User: An arginine on a helix of small ribosomal subunit protein bS20 meets my antibody Fv through aromatic packing, a backbone hydrogen bond and a salt bridge.

The target sequence is: MANHKSALKRIRSNETKRLRNRYQHKTTRNAIKKLRDADKKEAEGMLPSVISMVDKLAKKNIIHDNKAANLKSQLTKHVAAL

The starting Fv is: VH: QVQLQESGPGLVKPSETLSLTCTVSGFKVVFYDWHWVRQAPGKGLEWLGVIYTFDDEQYNTPFTSRLTISVDTSKNQFSLKLSSVTAADTAVYYCARGDEEALEHWGQGTLVTVSS VL: EIVLTQSPDFQSVTPKEKVTITCRASQSEEIIIHWYQQKPDQSPKLLIKHTSELESGIPSRFSGSGSGTDFTLTINSLEAEDAATYYCQQNFDWSGTFGQGTKLEIK

Folding the sequences together gives this model.
């Protein structure tokens, strides 16, 4: 059990980095979904935090800067059109 | 209503590239997960891959070297390219919209036959 | 890779009966299962999402349950229109995985 845990920890470290990035990406996707489905008042309130989440993904190199900029532009346009 | 419509050639020669487009109406492609699923005649469903609107593609393992999924936000479309096809790639191809990993909306499907 | 194995592959059923279809995952994870119905010559249709959440517009005779590696789809009073092939799906890992399908036919 103890030696098994050590080996599993090493393997999980590599997989955990990939899974953590995917989890953080999924958390941001869920926030975008909530903003997408919200009415104007709620969406306006959510927009700054969702933009901050997108910026964090770009800072961590989970998504490219150009993709982050495009996504933020689309989110802002969506909220403005409500 | 939400509509997803697959389009592309119904016949593709072996070794060539299968190319399909899904045209989406009722929703902007930028805010959803977009999937391709296929079904060989008389067989079950086979998930091919997904594109997240800001370029996070994921492909089913057997297809990683042959499959490209892309999004065109200006046309509200997403596309599939499958290179080096064989008869085993003959199938009905479906596009689908994902939401929280469930495939809530499906296109009608388009049959692609790989034959000389 | 997570493999989903459905049981049975095929079942001949009588209207009004209760039908249970199982989906077993090859690995013990926090897996979420979605269920789809496909009638002949039609696209699949989402029935149950997130293991037990009935999709809007789906009759209440359909229900889903399970956790760990064992999941079920239940039809509590089969209608003739429920003759179809049913698929479970997970996408916890990097690839969406469908079960091999369960075909229900009316006796």
């Amino acid at each position: 059990m103890a030696n098994h845990k050590s080996a599993l920890k090493r393997i999980r470290s590599n997989e955990t980095k990939r899974l953590r990035n995917r989890y953080q990406h999924k958390t941001t996707r869920n926030a975008i979904k909530k903003l997408r489905d919200a009415d104007k008042k709620e969406a306006e309130g959510m927009l700054p935090s969702v933009i901050s989440m997108v910026d964090k993904l770009a800072k961590k190199n989970i998504i490219h800067d150009n993709k982050a900029a495009n996504l933020k532009s689309q989110l802002t346009k969506h909220v403005a059109a409500l | 209503q939400v509509q997803l419509q697959e389009s592309g050639p119904g016949l593709v020669k072996p070794s060539e590239t299968l190319s399909l487009t899904c045209t989406v109406s009722g929703f902007k492609v930028v805010f959803y997960d977009w999937h391709w699923v296929r079904q060989a005649p008389g067989k079950g469903l086979e998930w091919l891959g997904v594109i997240y609107t800001f370029d996070d593609e994921q492909y089913n393992t057997p297809f990683t070297s042959r499959l490209t999924i892309s999004v065109d936000t200006s046309k509200n479309q997403f596309s599939l390219k499958l290179s080096s096809v064989t008869a085993a790639d003959t199938a009905v191809y479906y596009c689908a919209r994902g939401d929280e990993e469930a495939l809530e909306h499906w296109g009608q499907g388009t049959l692609v036959t790989v034959s000389s | 890779e997570i493999v989903l194995t459905q049981s049975p592959d095929f079942q001949s059923v009588t209207p009004k009966e209760k039908v249970t279809i199982t989906c077993r995952a090859s690995q013990s994870e926090e897996i979420i299962i979605h269920w789809y119905q496909q009638k002949p010559d039609q696209s699949p249709k989402l029935l149950i999402k997130h293991t037990s959440e009935l999709e809007s517009g789906i009759p209440s005779r359909f229900s889903g349950s399970g956790s760990g590696t064992d999941f079920t789809l239940t039809i509590n009073s089969l209608e003739a229109e429920d003759a179809a092939t049913y698929y479970c799906q997970q996408n916890f890992d990097w690839s969406g995985t469908f079960g091999q399908g369960t075909k229900l036919e009316i006796k």

What surrounds that arginine?

Model: It is R36, on a helical surface where basic R29, K33 and K67 flank hydrophobic I32, L71 and L75. Binder residues carry VH or VL, numbered sequentially along each chain, and unprefixed residues are the target's. All structures and binding effects here are computed, not measured.

User: What does VH Y32Q + F54L + D99L do?

Model: VH Y32 rests against R36, VH F54 against H25, I32, I63 and L71, and VH D99 forms salt bridges with K33 and R36. The variant underperforms the start in silico. It has no reliable pose; losing aromatic surface and a complementary charge could both contribute.

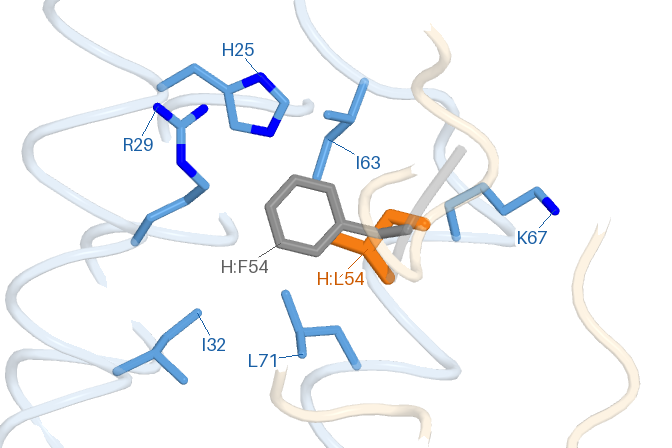
VH F54L is overlaid on the starting pose near H25, I32, I63 and L71, with the old side chain gray, the new orange and target residues blue. These views use one predicted model apiece and draw its polar contacts as dashes; some don't hold up in repeat predictions, and the text doesn't count them.

User: And VH D56Y + Q58Y?

Model: VH D56 lies against H25, while VH Q58 grazes R22. This trial comes out behind the start in the prediction. Its placement is uncertain, but bulky rings may fit this polar edge poorly.

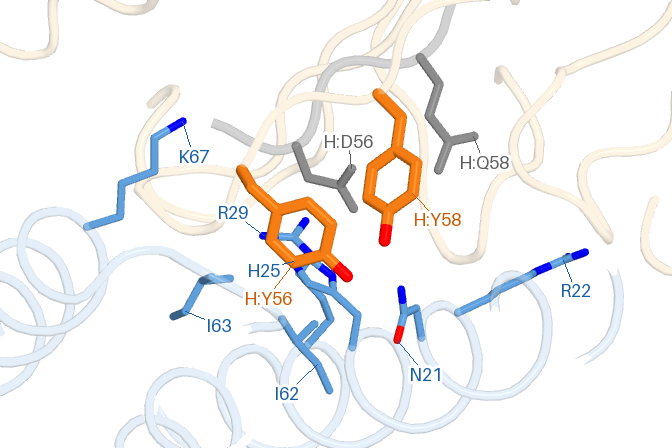
VH D56Y + Q58Y is shown near R22, H25 and K67.

User: How does VH Y52E + D99W fare?

Model: VH Y52 leans on R29, and VH D99 pairs with K33 and R36. The prediction is about level with the start, which remains the current lead. No dependable pose emerges. Gaining one acid might offset losing another on this basic surface.

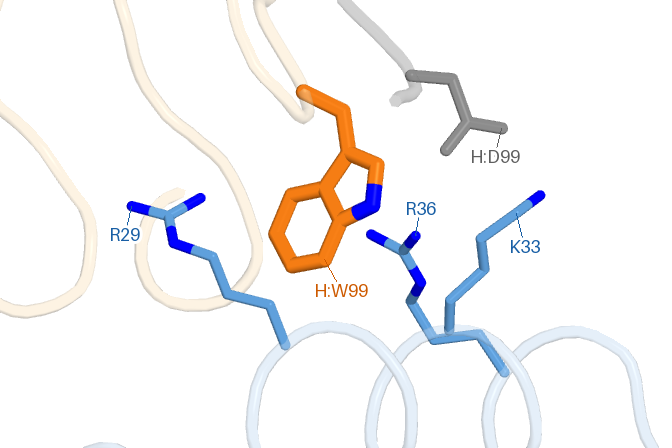
VH D99W appears with R29, K33 and R36.

User: What about VH T53L?

Model: VH T53, in CDR-H2, has no stable target contact. The substitution outperforms the start in silico and becomes the current lead. The leucine packs against R29, and its backbone hydrogen-bonds to K67. VH D33 gains a salt bridge to R29, while VH D99 loses its bridge to R36. Leucine probably reaches the nonpolar stem of R29 better than threonine does.

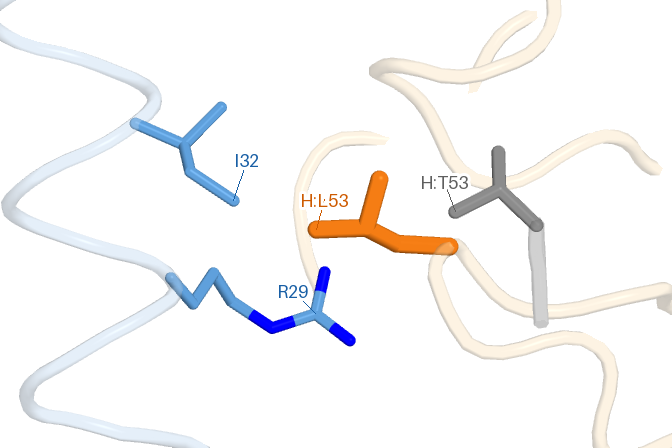
VH T53L is shown by R29 and I32, with the old binder overlaid on the new pose.

User: What happens with VH E100D + VL F92D + VL W94F?

Model: In the current lead, VH E100 touches R29, the VL F92 backbone hydrogen-bonds to R22, and VL W94 brushes R18. Predicted binding is essentially unchanged, so none is kept. In a shifted pose, VH D100 pairs with K33, VL F94 meets L19, and VL D92 has no lasting partner. VH D99 regains R36 but nears the like-charged D37, so gains and losses may cancel.

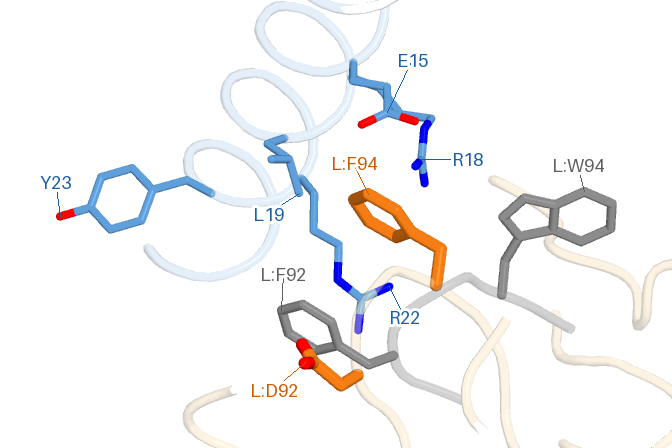
VL W94F + F92D is drawn with R18, L19 and R22.

User: And VH L53E?

Model: VH L53 contacts R29 and, through its backbone, K67. The variant is less likely to bind than the current lead, by the model. Its pose is unresolved, but the result suggests that nonpolar packing matters more here than an opposite charge near R29.

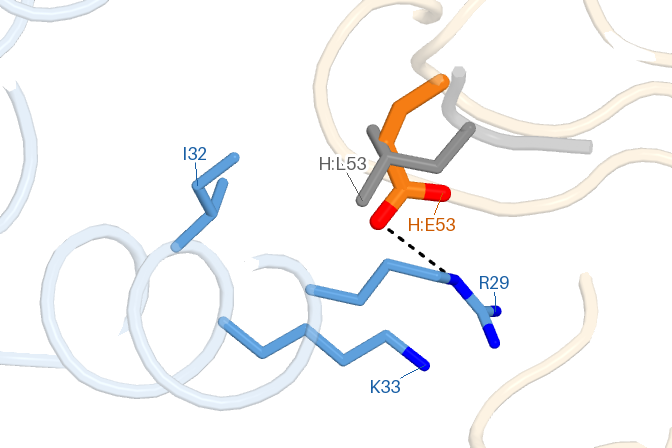
VH L53E appears beside R29, I32 and K33.

User: What does VH D33E + A102P change?

Model: VH D33 bridges to R29, and VH A102 makes no consistent contact. The pair comes out ahead in the prediction and is carried forward. The pose moves: VH E33 pairs with K33, VH V30 trades Q74 for L71, and the VH L53 backbone bond switches from K67 to R29. VH P102 stays off the target. Longer acidic reach or a stiffer CDR-H3 could help, but this trial cannot separate them.

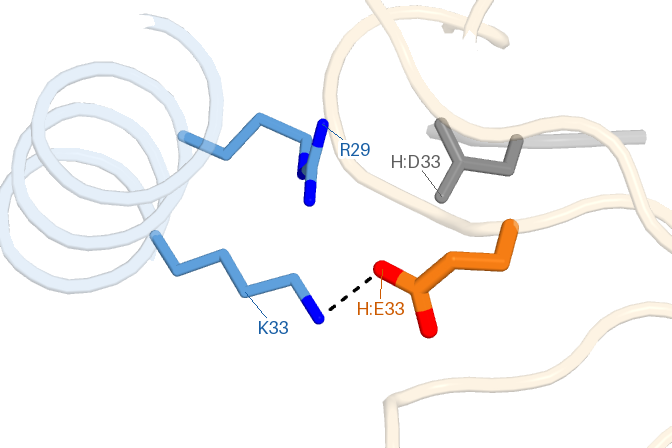
VH D33E is shown with R29 and K33.

User: How about VH W34L?

Model: VH W34 does not steadily touch the target. The variant is expected to be a weaker binder than the current lead. Leucine makes no contact either, yet the pose shifts, losing the hydrogen bonds from VH L53 to R29 and VH D56 to H25. The effect is probably indirect, through packing beneath the loops.

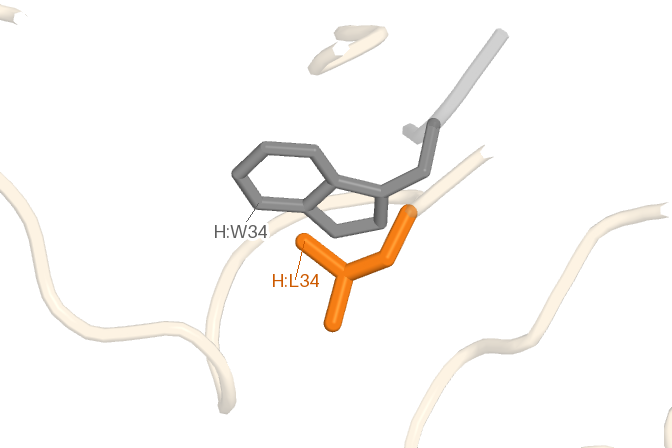
VH W34L is shown with no target residue near enough to draw.

User: What about VH L53W + E100Y?

Model: VH L53 sits against R29 and L71, and VH E100 pairs with K33. This trial comes out far behind in the prediction. VH W53 spreads over H25, R29, I32 and L71, and VH Y100 meets K26, N30 and K33. In the altered pose, VH F54 loses H25, and K33 loses its bridges to VH positions 33 and 100. The added bulk may displace more useful interactions.

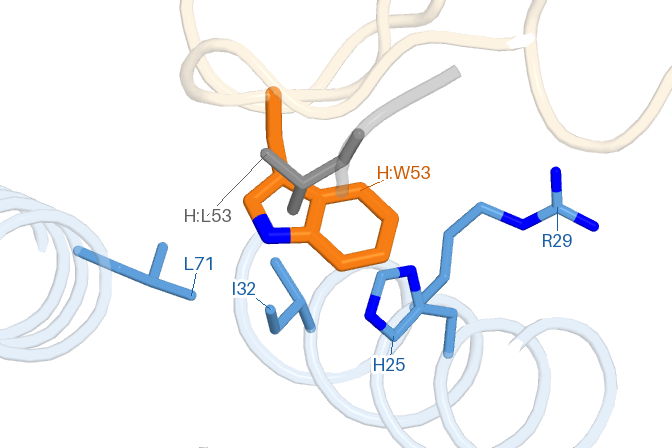
VH L53W appears among H25, R29, I32 and L71.

User: And VH Q58N + VL W94G?

Model: Neither old residue holds a target contact in the current lead. The variant is more likely to bind, by the model, and both substitutions are kept. Neither new residue engages the target, so the contacts leave the gain unexplained.

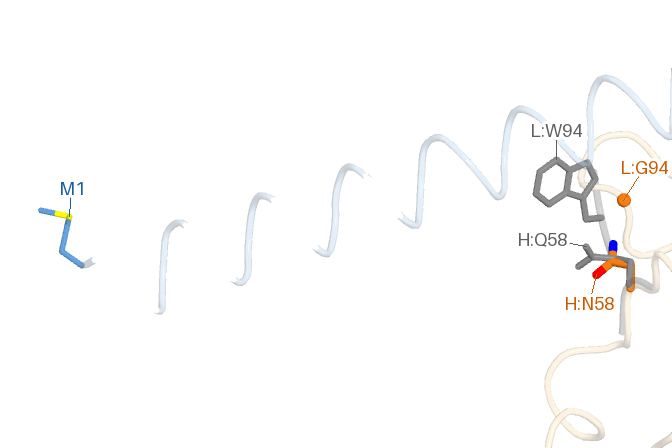
VL W94G + VH Q58N is drawn with M1.

User: How does VH W34L + N58Q compare?

Model: VH W34 and VH N58 both lack steady target partners. The pair underperforms the current lead in silico. Their replacements also lack partners, so the contacts offer no explanation, though the outcome echoes VH W34L alone.

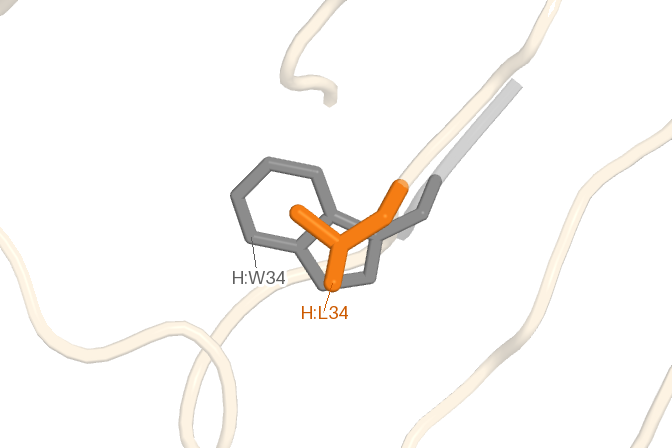
VH W34L appears without any target residue in drawing range.

User: What does VH Y32M + E33S + E57S do?

Model: VH Y32 lies against R36, VH E33 bridges to K33, and VH E57 skims R22. The variant is expected to be a far weaker binder. It cannot be placed reliably. Stripping an aromatic ring and negative charge from a surface facing basic residues is a plausible cause.

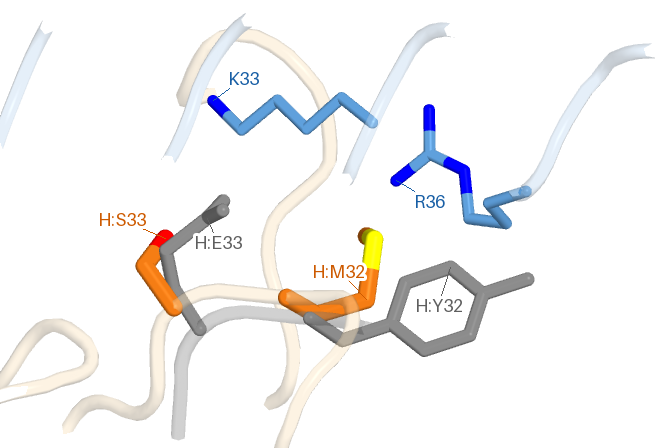
VH Y32M + E33S is shown near K33 and R36.

User: And VL G94W by itself?

Model: VL G94 has no regular contact with the target. Restoring tryptophan greatly underperforms the current lead in silico, and leaves no trustworthy pose. Glycine's small size or flexibility seems to matter in this background, suggesting that it contributed to the earlier paired gain.

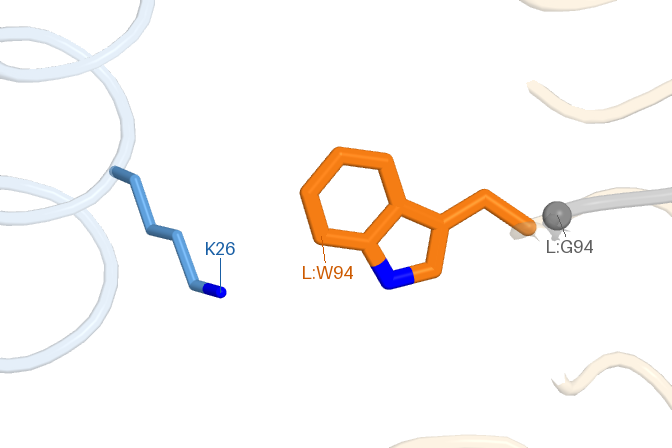
VL G94W is overlaid on the earlier design's pose near K26.

User: What happens with VH W34L + VH Y52D + VL G94W?

Model: VH Y52 rests on R29, while VH W34 and VL G94 have no settled contacts. The combination comes out ahead in the prediction and becomes the current lead. The pose shifts so that VH D52 grazes H25, VL W94 packs against R22, VH L53 reaches I32, and VH V30 and VH F31 meet Q74.

VH W34L and VL G94W each fare worse alone, so their effects appear to depend on context. A smaller, acidic VH residue 52 may allow a pose that accommodates them, but no trial isolates it.

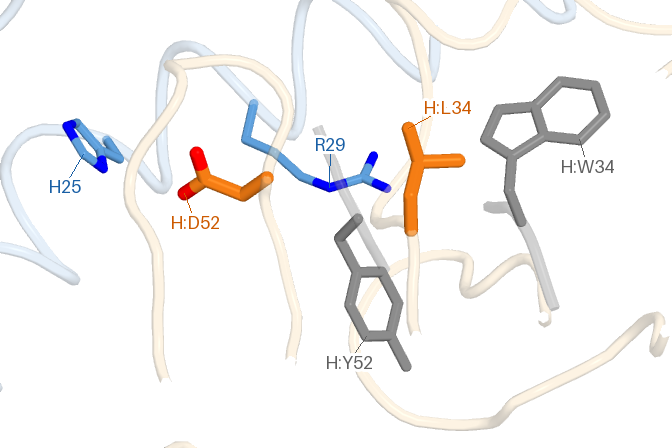
VH Y52D + W34L is drawn with H25 and R29.

User: How about VH V30Y?

Model: VH V30 touches Q74. By the model, the variant is less likely to bind than the current lead. Tyrosine covers Q74 and L75, but VH F31 loses Q74. The larger ring may compete with its neighbour, at a cost that new salt bridges elsewhere do not repay.

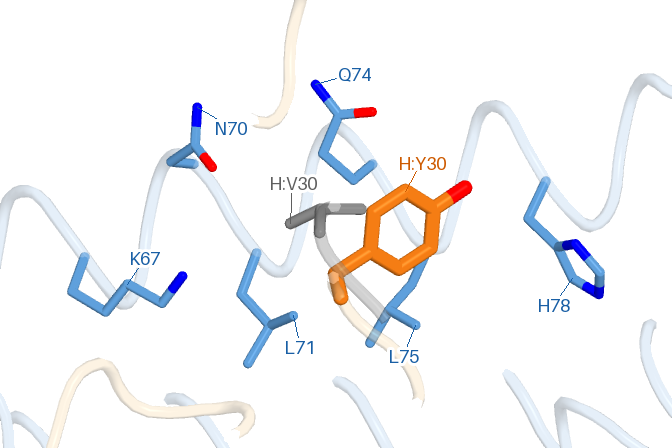
VH V30Y appears by L71, Q74, L75 and H78.

User: And VH D99Y + E100Y?

Model: VH D99 bridges to R29, K33 and R36, despite lying near D37, and VH E100 rests against R29. The pair falls far behind in the prediction. VH Y99 touches K33 and VH Y100 touches R29, but the salt bridges from VH position 99 vanish. Packing apparently cannot replace charge pairing in this design.

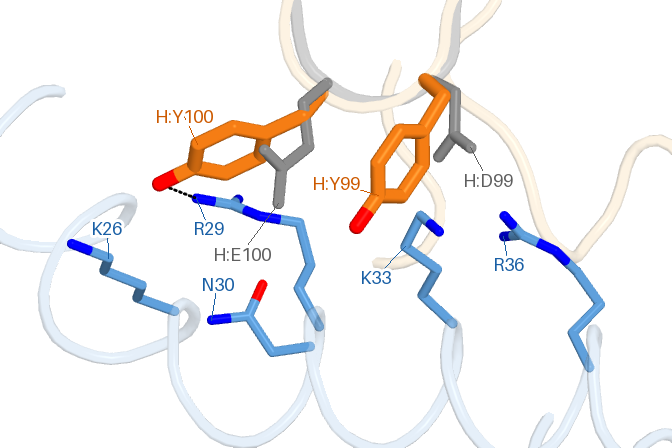
VH D99Y + E100Y is shown near R29, K33 and R36, with the old binder overlaid on the new pose.

User: What does VH F31E do?

Model: VH F31 nestles among I32, R36, Q74, L75 and H78, and its backbone hydrogen-bonds to R36. The variant is expected to be a much weaker binder. No clear pose emerges. Glutamate probably cannot fill this partly hydrophobic pocket, and burying its charge would be costly.

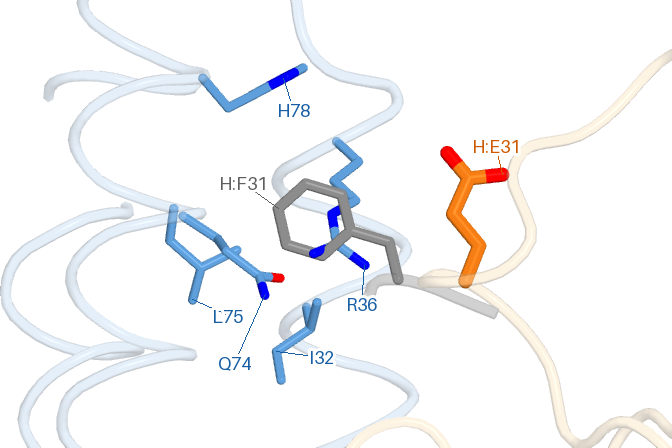
VH F31E is drawn among I32, R36, Q74, L75 and H78.

User: What about VL F92N?

Model: VL F92 has no persistent target contact in the current lead. The prediction is about even, and the substitution is not kept. Asparagine also stays unengaged, suggesting that this position contributes little in this pose.

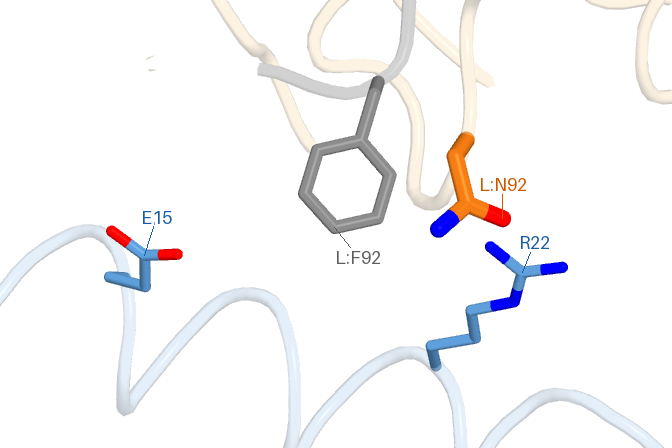
VL F92N appears with E15 and R22.

User: Which design is best overall?

Model: It is the one carrying VH D33E + W34L + Y52D + T53L + Q58N + A102P, with VL back at its starting sequence. It far outperforms the start in silico, and its interface is confidently predicted.

Its sequence is: VH: QVQLQESGPGLVKPSETLSLTCTVSGFKVVFYELHWVRQAPGKGLEWLGVIDLFDDENYNTPFTSRLTISVDTSKNQFSLKLSSVTAADTAVYYCARGDEEPLEHWGQGTLVTVSS VL: EIVLTQSPDFQSVTPKEKVTITCRASQSEEIIIHWYQQKPDQSPKLLIKHTSELESGIPSRFSGSGSGTDFTLTINSLEAEDAATYYCQQNFDWSGTFGQGTKLEIK

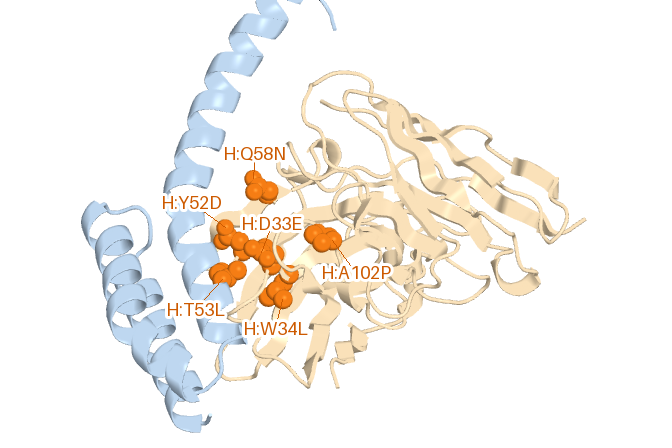
The final complex shows the target in pale blue and the binder in pale orange, with side chains that differ from the start as orange spheres.

User: What does this target want from a binder?

Model: The predictions favor a hydrophobic centre bordered by acids. Aromatic VH F31 fits between I32, L75 and H78, aromatic VH F54 covers the patch around H25, I32, L57, I63 and L71, and aliphatic VH L53 lies against R29 and I32. Around them, VH E33 pairs with R29, VH D55 with K67, and VH D99 with R29, K33 and R36. Compact VH V30 on Q74, VH Y32 on R36, VH D56 on H25 and VL W94 on R22 line the rim.

The predictions disfavor acids at VH 31 or 53, extra bulk at VH 30, and most combinations that trade rim acids for neutral or aromatic side chains. VH 34, VH 52 and VL 94 are best judged together, since substitutions that lower predicted binding alone can be part of a favorable combination.